Redesigning a Nanobody Against a Glutaredoxin

The starting design is a 123-residue nanobody, modelled with its CDR3 loop against a glutaredoxin sequence from Spirochaetota.

Target: MWGKKTKQPQGSPLESIPFTTVEGHQATQPLTVFALSTCGFCRRAITFLNDSGVAYRYVYMDKLDKPSQDAVRAYVKQTFHTMLSYPFLCIGEDDYLTGFIRASWEKELGNG

Starting nanobody: QVQLVESGGGLVQAGGSLRLSCAASGRAFSHYTMAWFRQAPGKEREFVAAVNSDGNTNYADSVKGRFTISRDNAKNTVFLQMNSLKPEDTAVYYCAAGFWDGIIDLAEMYNYWGQGTQVTVSS

Modelled complex:
Amino acid sequence: MWGKKTKQPQGSPLESIPFTTVEGHQATQPLTVFALSTCGFCRRAITFLNDSGVAYRYVYMDKLDKPSQDAVRAYVKQTFHTMLSYPFLCIGEDDYLTGFIRASWEKELGNG
Amino acid sequence: QVQLVESGGGLVQAGGSLRLSCAASGRAFSHYTMAWFRQAPGKEREFVAAVNSDGNTNYADSVKGRFTISRDNAKNTVFLQMNSLKPEDTAVYYCAAGFWDGIIDLAEMYNYWGQGTQVTVSS
């Protein structure tokens, strides 16, 4: 055990992040939510996704250790060219929504 | 979504005053928490002041008693009145908006940001 290299990540920058996976129908692109457990609008966004029946994954940033938080912030900056803000919905690696505005999130999921 | 445009920055002597404005476009301005942050060269962006949807305000210790944040929901505008300005107040000032109902001095709670307005305070 001691001195052996651990298996390298599969190249995913978020591989070590302990997401909660919510089962549902597959959206056009994978959905990932970054949230805070103390944020009322984050809870509203998660409730909205649960009610929609879509598959997605989420994590509460305030439940992560600092290296994991730093990894998420770097990922968001590098992938979406913006600062992380809550709630943050990744739509694949091509697009995002931030802040919960029900009409905007409905448009993204319902008709594109 | 929401677009924010700051104005009112400029050059002012120490001890002087400036009033910053932030015009917001988009839906439901009255429901946002609105804030001002600032960033001096080589420093991280720091919280200045916020006003939530209920009208409650919060200020950074460094500006308390000198700066006043206010909002006009009819005009979709937030203001920062800056009095007794010091050279240390020199920075780019950013308007921000978010739907946060808890910790209001964390930049990651704000989803929309303006491009900023320069405030320079000469000694």

Each chain is numbered sequentially, without an antibody numbering scheme. The binder's Phe99 rests on the target's helical Phe41. Binder Glu108 forms a salt bridge with target Arg73, lies against Leu84 and Tyr86, and hydrogen-bonds to Tyr86. Binder Asn111 sits on target Thr98 and Gly99, hydrogen-bonding to Ser85, Thr98 and the Tyr86 backbone.

All structures and binding effects here are model predictions, and experiments might show otherwise. Each step makes substitutions in the binder and compares the variant with the parent, the best design so far, which is replaced only when improved upon.

Step 1. It seems that Met109Tyr, placed in the parent, is unfavorable to predicted binding. The CDR3 methionine only grazes target Leu36 and Tyr86, and the variant cannot be positioned reliably. A rigid ring may fit poorly where a flexible chain is accommodated.

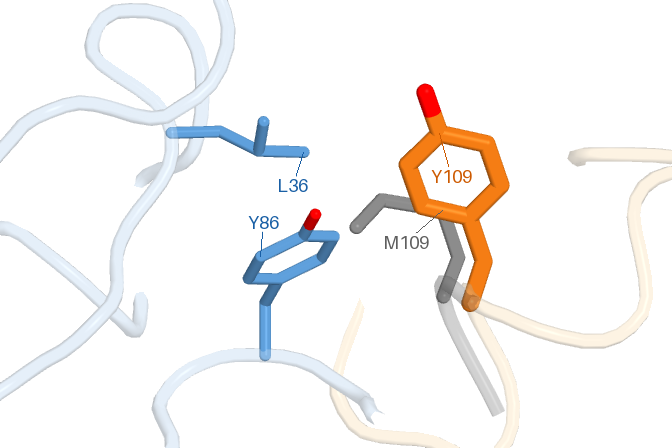
Met109Tyr near target Leu36 and Tyr86, with the old side chain gray, the new one orange and target residues blue. Throughout, dashed lines are the polar contacts of just the one model drawn; some don't hold up in repeat predictions, and the text doesn't count them.

Step 2. Taken on its own, Asp101Phe appears to disfavor binding in the model. This CDR3 aspartate just brushes target Gly40, and with phenylalanine the binding mode becomes uncertain. So faint a contact does not explain the loss.

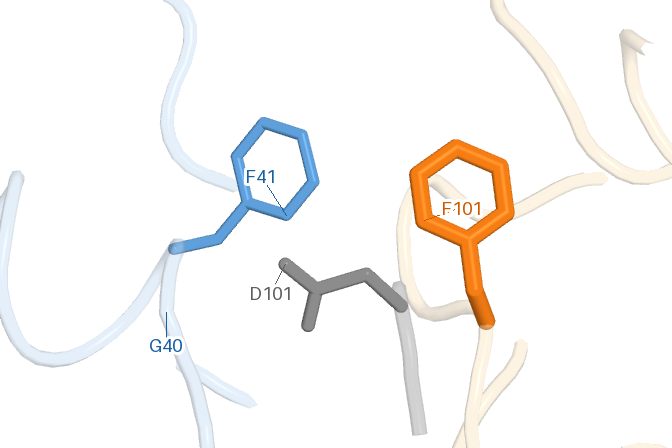
Asp101Phe with target Gly40 and Phe41.

Step 3. The Tyr112Leu variant may well bind less tightly than the parent, by prediction. The CDR3 tyrosine lightly touches target Thr98 and Ile101, whereas the leucine variant has no dependable placement. Leucine keeps hydrophobicity but gives up a flat aromatic face, which this surface may prefer.

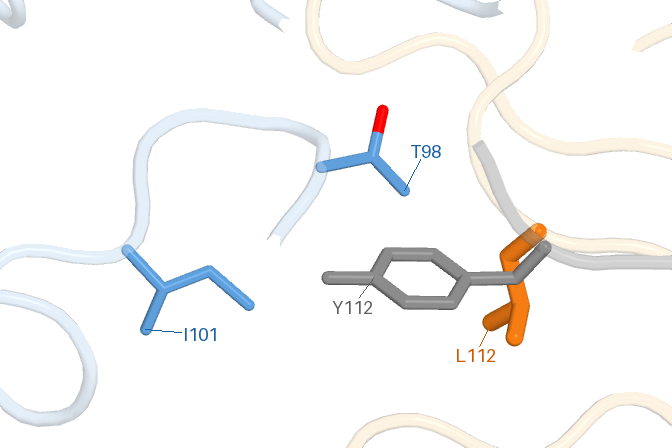
Tyr112Leu with target Thr98 and Ile101.

Step 4. Glu108Thr/Met109Tyr seems unfavorable to predicted binding. The complex is poorly defined, and short, neutral threonine cannot reproduce glutamate's salt bridge to target Arg73. However, Met109Tyr is already detrimental alone, so the cost of the threonine is unknown.

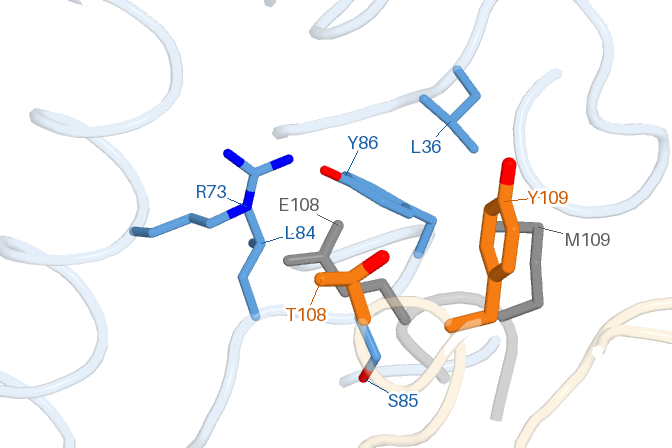
Glu108Thr/Met109Tyr with target Leu36, Arg73, Leu84, Ser85 and Tyr86.

Step 5. Taken together, Tyr110Leu/Tyr112Ser appears to disfavor modelled binding. The CDR3 tyrosines make only glancing contacts, the first with target Ser85 and the second with Thr98 and Ile101, yet without them no clear arrangement emerges. The rings may help shape the loop, although their roles cannot be separated.

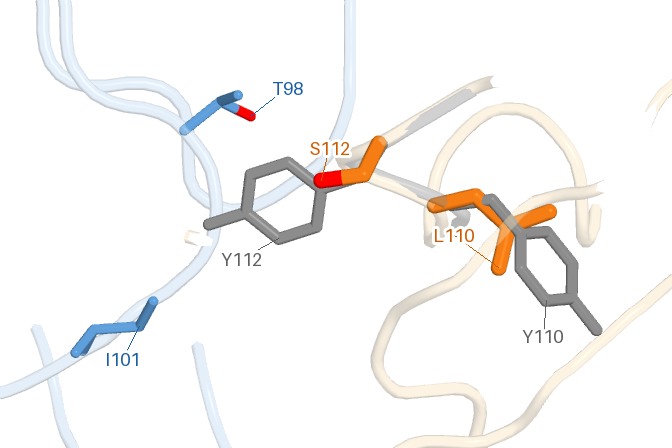
Tyr110Leu/Tyr112Ser laid onto the parent's pose, with target Thr98 and Ile101.

Step 6. The Phe99Gln variant is predicted to bind more tightly than the parent. Glutamine keeps the packing on target Phe41, extends it to target Phe100, and hydrogen-bonds to the backbone of that residue. Its amide probably satisfies a main-chain polar group that a phenyl ring cannot. This variant becomes the parent.

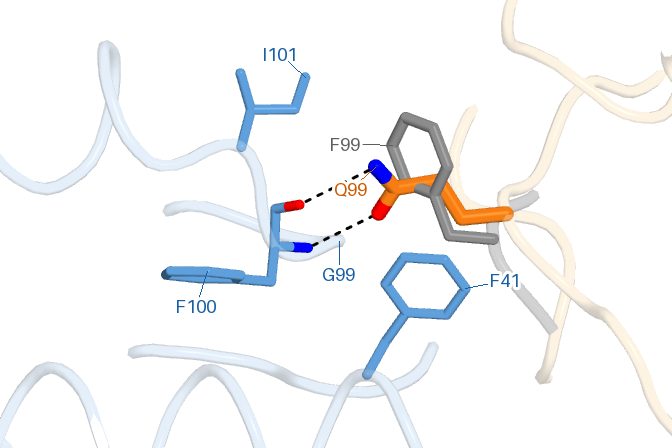
Phe99Gln with target Phe41, Gly99, Phe100 and Ile101.

Step 7. It seems that Gly102Tyr is unfavorable to binding as computed. The glycine has no persistent target contact, and the variant's placement is unreliable. Contacts offer no explanation, though glycine may permit a bend in CDR3 that tyrosine resists.

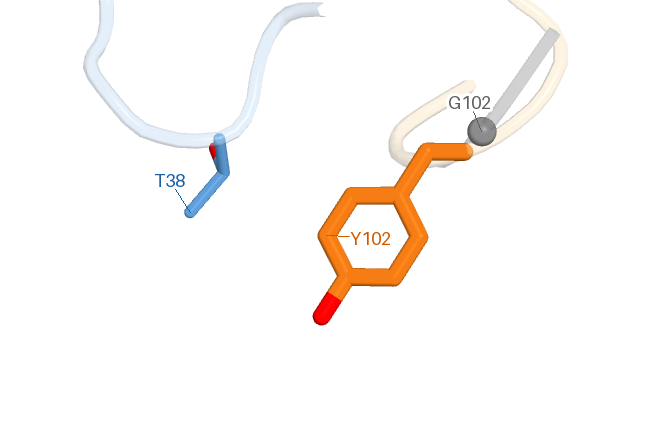
Gly102Tyr with target Thr38.

Step 8. As a pair, Arg27Tyr/Tyr112Trp appears to favor predicted binding. In CDR1, an arginine that skims target Ser104 gives way to a tyrosine resting on target Ile101. Position 112 trades a hydrogen bond to the target's Thr98 backbone for packing on Gly99 and Ile101. Elsewhere, binder Trp100 settles on target Leu36 and Cys39, and binder Ala107 on target Met83, while the Glu108 backbone bond to target Tyr86 and the Asn111 bond to target Ser85 are lost. Covering the hydrophobic isoleucine plausibly helps, but neither ring can be credited separately. Both are carried forward.

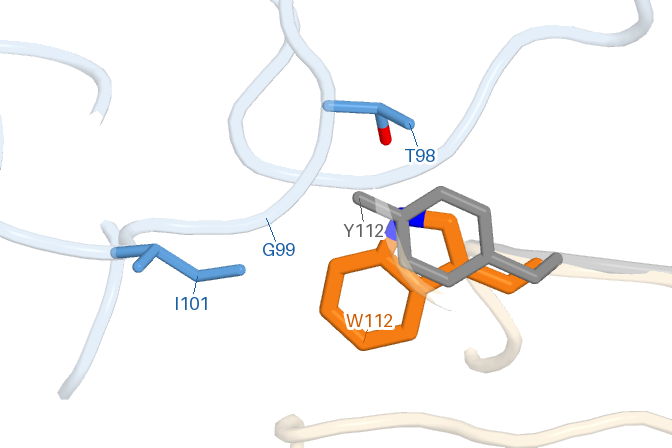
Tyr112Trp with target Thr98, Gly99 and Ile101.

Step 9. The Tyr32Ala/Glu108Leu variant is expected to bind far less tightly than the parent. Tyr32, in CDR1, has no lasting target contact, whereas Glu108 pairs with target Arg73 and hydrogen-bonds to Tyr86. Leucine offers neither charge nor a polar tip, a likely but unisolated reason that the complex becomes ill-defined.

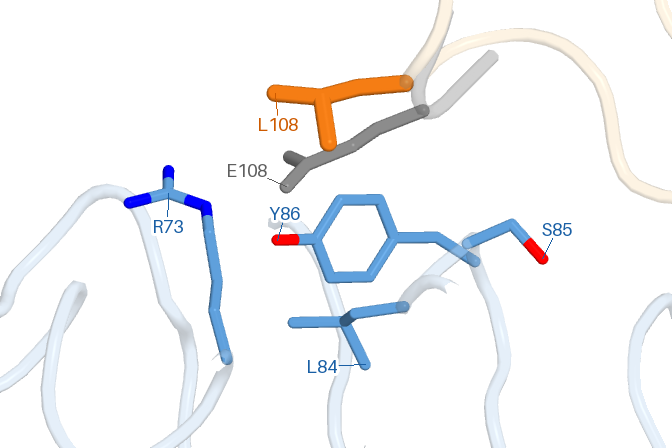
Glu108Leu with target Arg73, Leu84, Ser85 and Tyr86.

Step 10. Placed in the parent, Gln99Leu seems strongly unfavorable to predicted binding. Glutamine lies against target Phe41, Gly99 and Phe100 and bonds to the Phe100 backbone; with leucine, the model finds no convincing fit. Since glutamine outperforms both leucine and phenylalanine, the hydrogen bond probably matters more than added hydrophobicity.

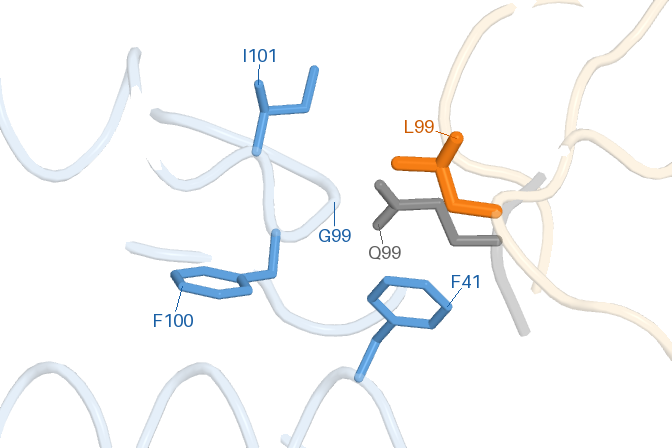
Gln99Leu laid onto the parent's pose, with target Phe41, Gly99, Phe100 and Ile101.

Step 11. Together, Glu108Trp/Asn111Thr appears to disfavor modelled binding severely. Tryptophan removes the charge facing target Arg73, and the shorter threonine may not span the distance between target Tyr86 and Thr98 as asparagine does. Either change could account for the uncertain placement.

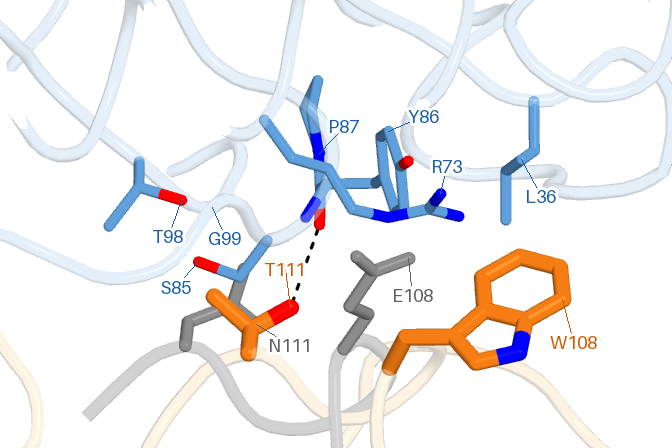
Glu108Trp/Asn111Thr with target Leu36, Arg73, Ser85, Tyr86, Pro87, Thr98 and Gly99.

Step 12. The Trp100Ser/Glu108Val variant may well bind much less tightly, according to the model. Serine removes the ring lying on target Leu36 and Cys39, and valine cannot form a salt bridge with Arg73. No reliable complex results, and the loss cannot be apportioned.

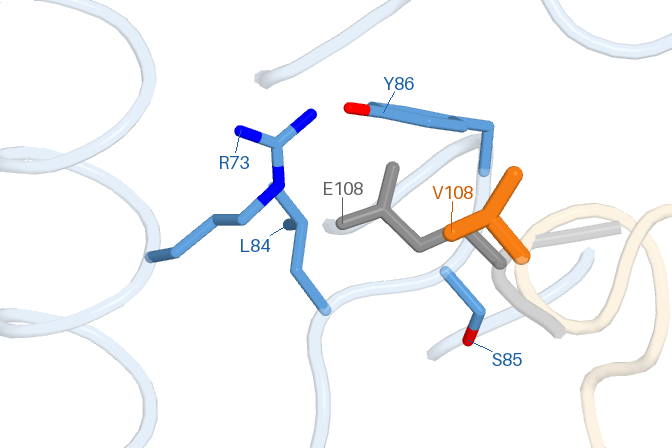
Glu108Val with target Arg73, Leu84, Ser85 and Tyr86.

Step 13. It seems that Glu108Trp/Tyr110Ser is highly unfavorable to computed binding. Tyr110 only brushes target Ser85, so the missing glutamate interactions with Arg73 and Tyr86 are the more obvious suspect. The variant's position is too uncertain to show what tryptophan does instead.

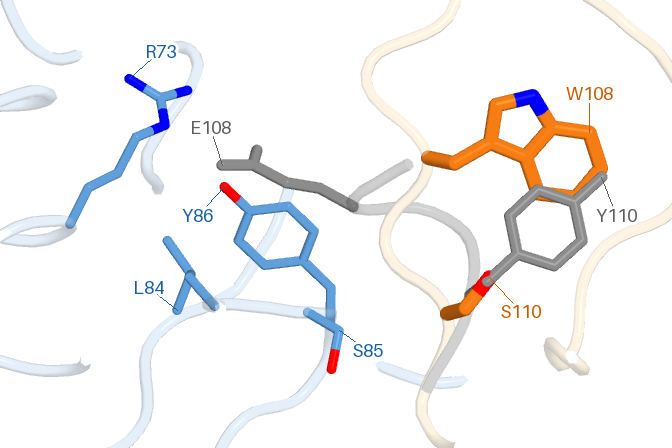
Glu108Trp/Tyr110Ser laid onto the parent's pose, with target Arg73, Leu84, Ser85 and Tyr86.

Step 14. In combination, Trp100Phe/Glu108Ser appears to disfavor predicted binding sharply. Phenylalanine preserves an aromatic ring at the position facing target Leu36 and Cys39, and serine keeps position 108 polar, yet the binding mode is unresolved. Polarity without glutamate's reach and charge is probably insufficient for target Arg73.

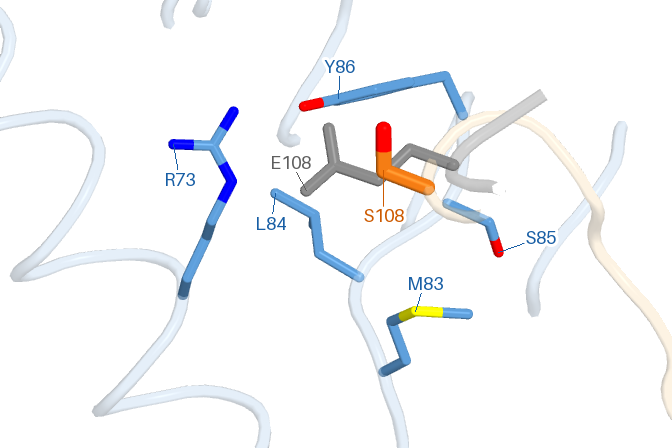
Glu108Ser with target Arg73, Met83, Leu84, Ser85 and Tyr86.

Step 15. Taken alone, the Trp100Met variant is predicted to bind about as tightly as the parent. Tryptophan's packing on target Leu36 and Cys39 disappears, and methionine makes no consistent contact in its place. That packing thus seems dispensable, pointing to position 108 as the main problem in steps 12 and 14. The parent is retained.

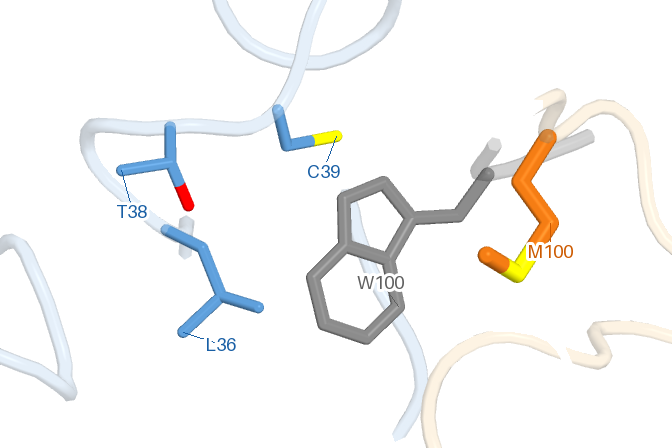
Trp100Met with target Leu36, Thr38 and Cys39.

Step 16. It seems that Trp100Asp is favorable to predicted binding. Aspartate gives up the packing on target Leu36 and Cys39 and only grazes Phe41, and binder Ala107 leaves target Met83. However, Glu108 regains its backbone bond to target Tyr86, and Asn111 its bond to target Ser85. A small polar residue may let CDR3 seat better than tryptophan or methionine does. The substitution is kept.

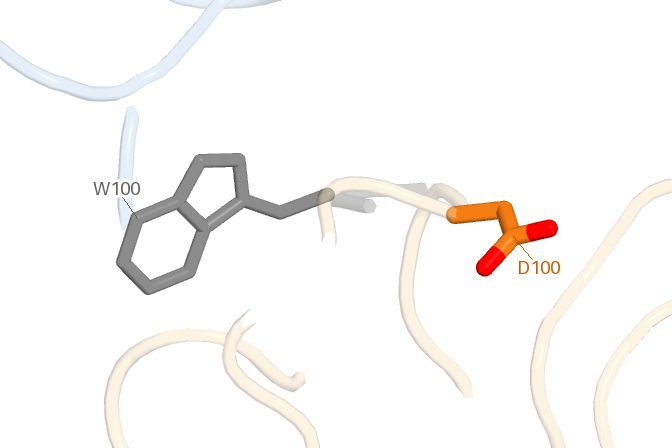
Trp100Asp with the parent laid onto the new pose and no target residue near enough to draw.

Step 17. Taken together, Tyr32Leu/Ser53Lys appears to favor binding in the model. Position 32 loses a faint touch on target Ile101, and position 53, in CDR2, makes no sustained contact before or after. Binder Tyr27 re-establishes its packing on target Ile101, suggesting an indirect benefit that cannot be assigned to either substitution. Both are kept.

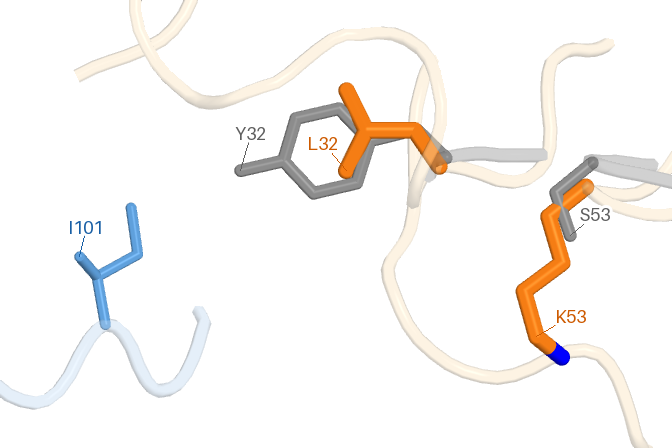
Tyr32Leu/Ser53Lys with target Ile101.

The best design overall is therefore Arg27Tyr/Tyr32Leu/Ser53Lys/Phe99Gln/Trp100Asp/Tyr112Trp. It is predicted to bind far better than the start, with a confidently modelled interface.

Final nanobody: QVQLVESGGGLVQAGGSLRLSCAASGYAFSHLTMAWFRQAPGKEREFVAAVNKDGNTNYADSVKGRFTISRDNAKNTVFLQMNSLKPEDTAVYYCAAGQDDGIIDLAEMYNWWGQGTQVTVSS

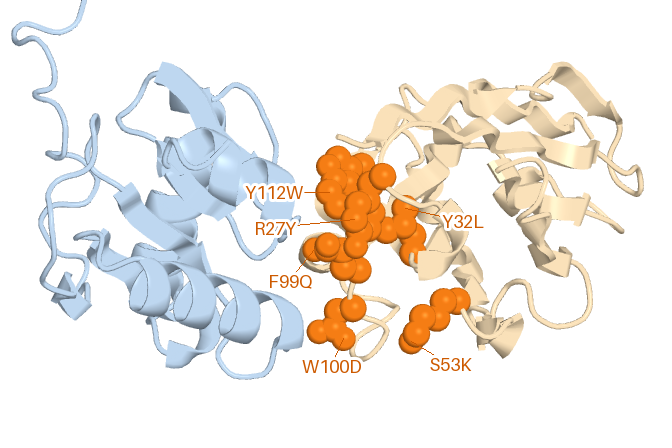
The final complex, with the target pale blue, the binder pale orange and side chains that differ from the start as orange spheres.

For this target, the predictions favor a polar CDR3 core bordered by hydrophobic packing. Position 99 calls for glutamine, which lies against target Phe41 while bonding to the Phe100 backbone. Glutamate at 108 pairs with target Arg73 and bonds to Tyr86, and asparagine at 111 links target Ser85, Tyr86 and Thr98. Every variant replacing either fares worse, although always with a second substitution present. Position 100 does best with aspartate, which in the final model bonds to the target's Gly40 backbone.

Around this core, the predictions favor aromatic rings at 27 and 112 to cover target Ile101, while binder Met109 rests on target Cys39 and framework Trp113 on target Met83. They argue against hydrophobic replacements at 99, loss of the charge at 108, smaller nonaromatic residues at 112, and aromatic rings at 101, 102 or 109.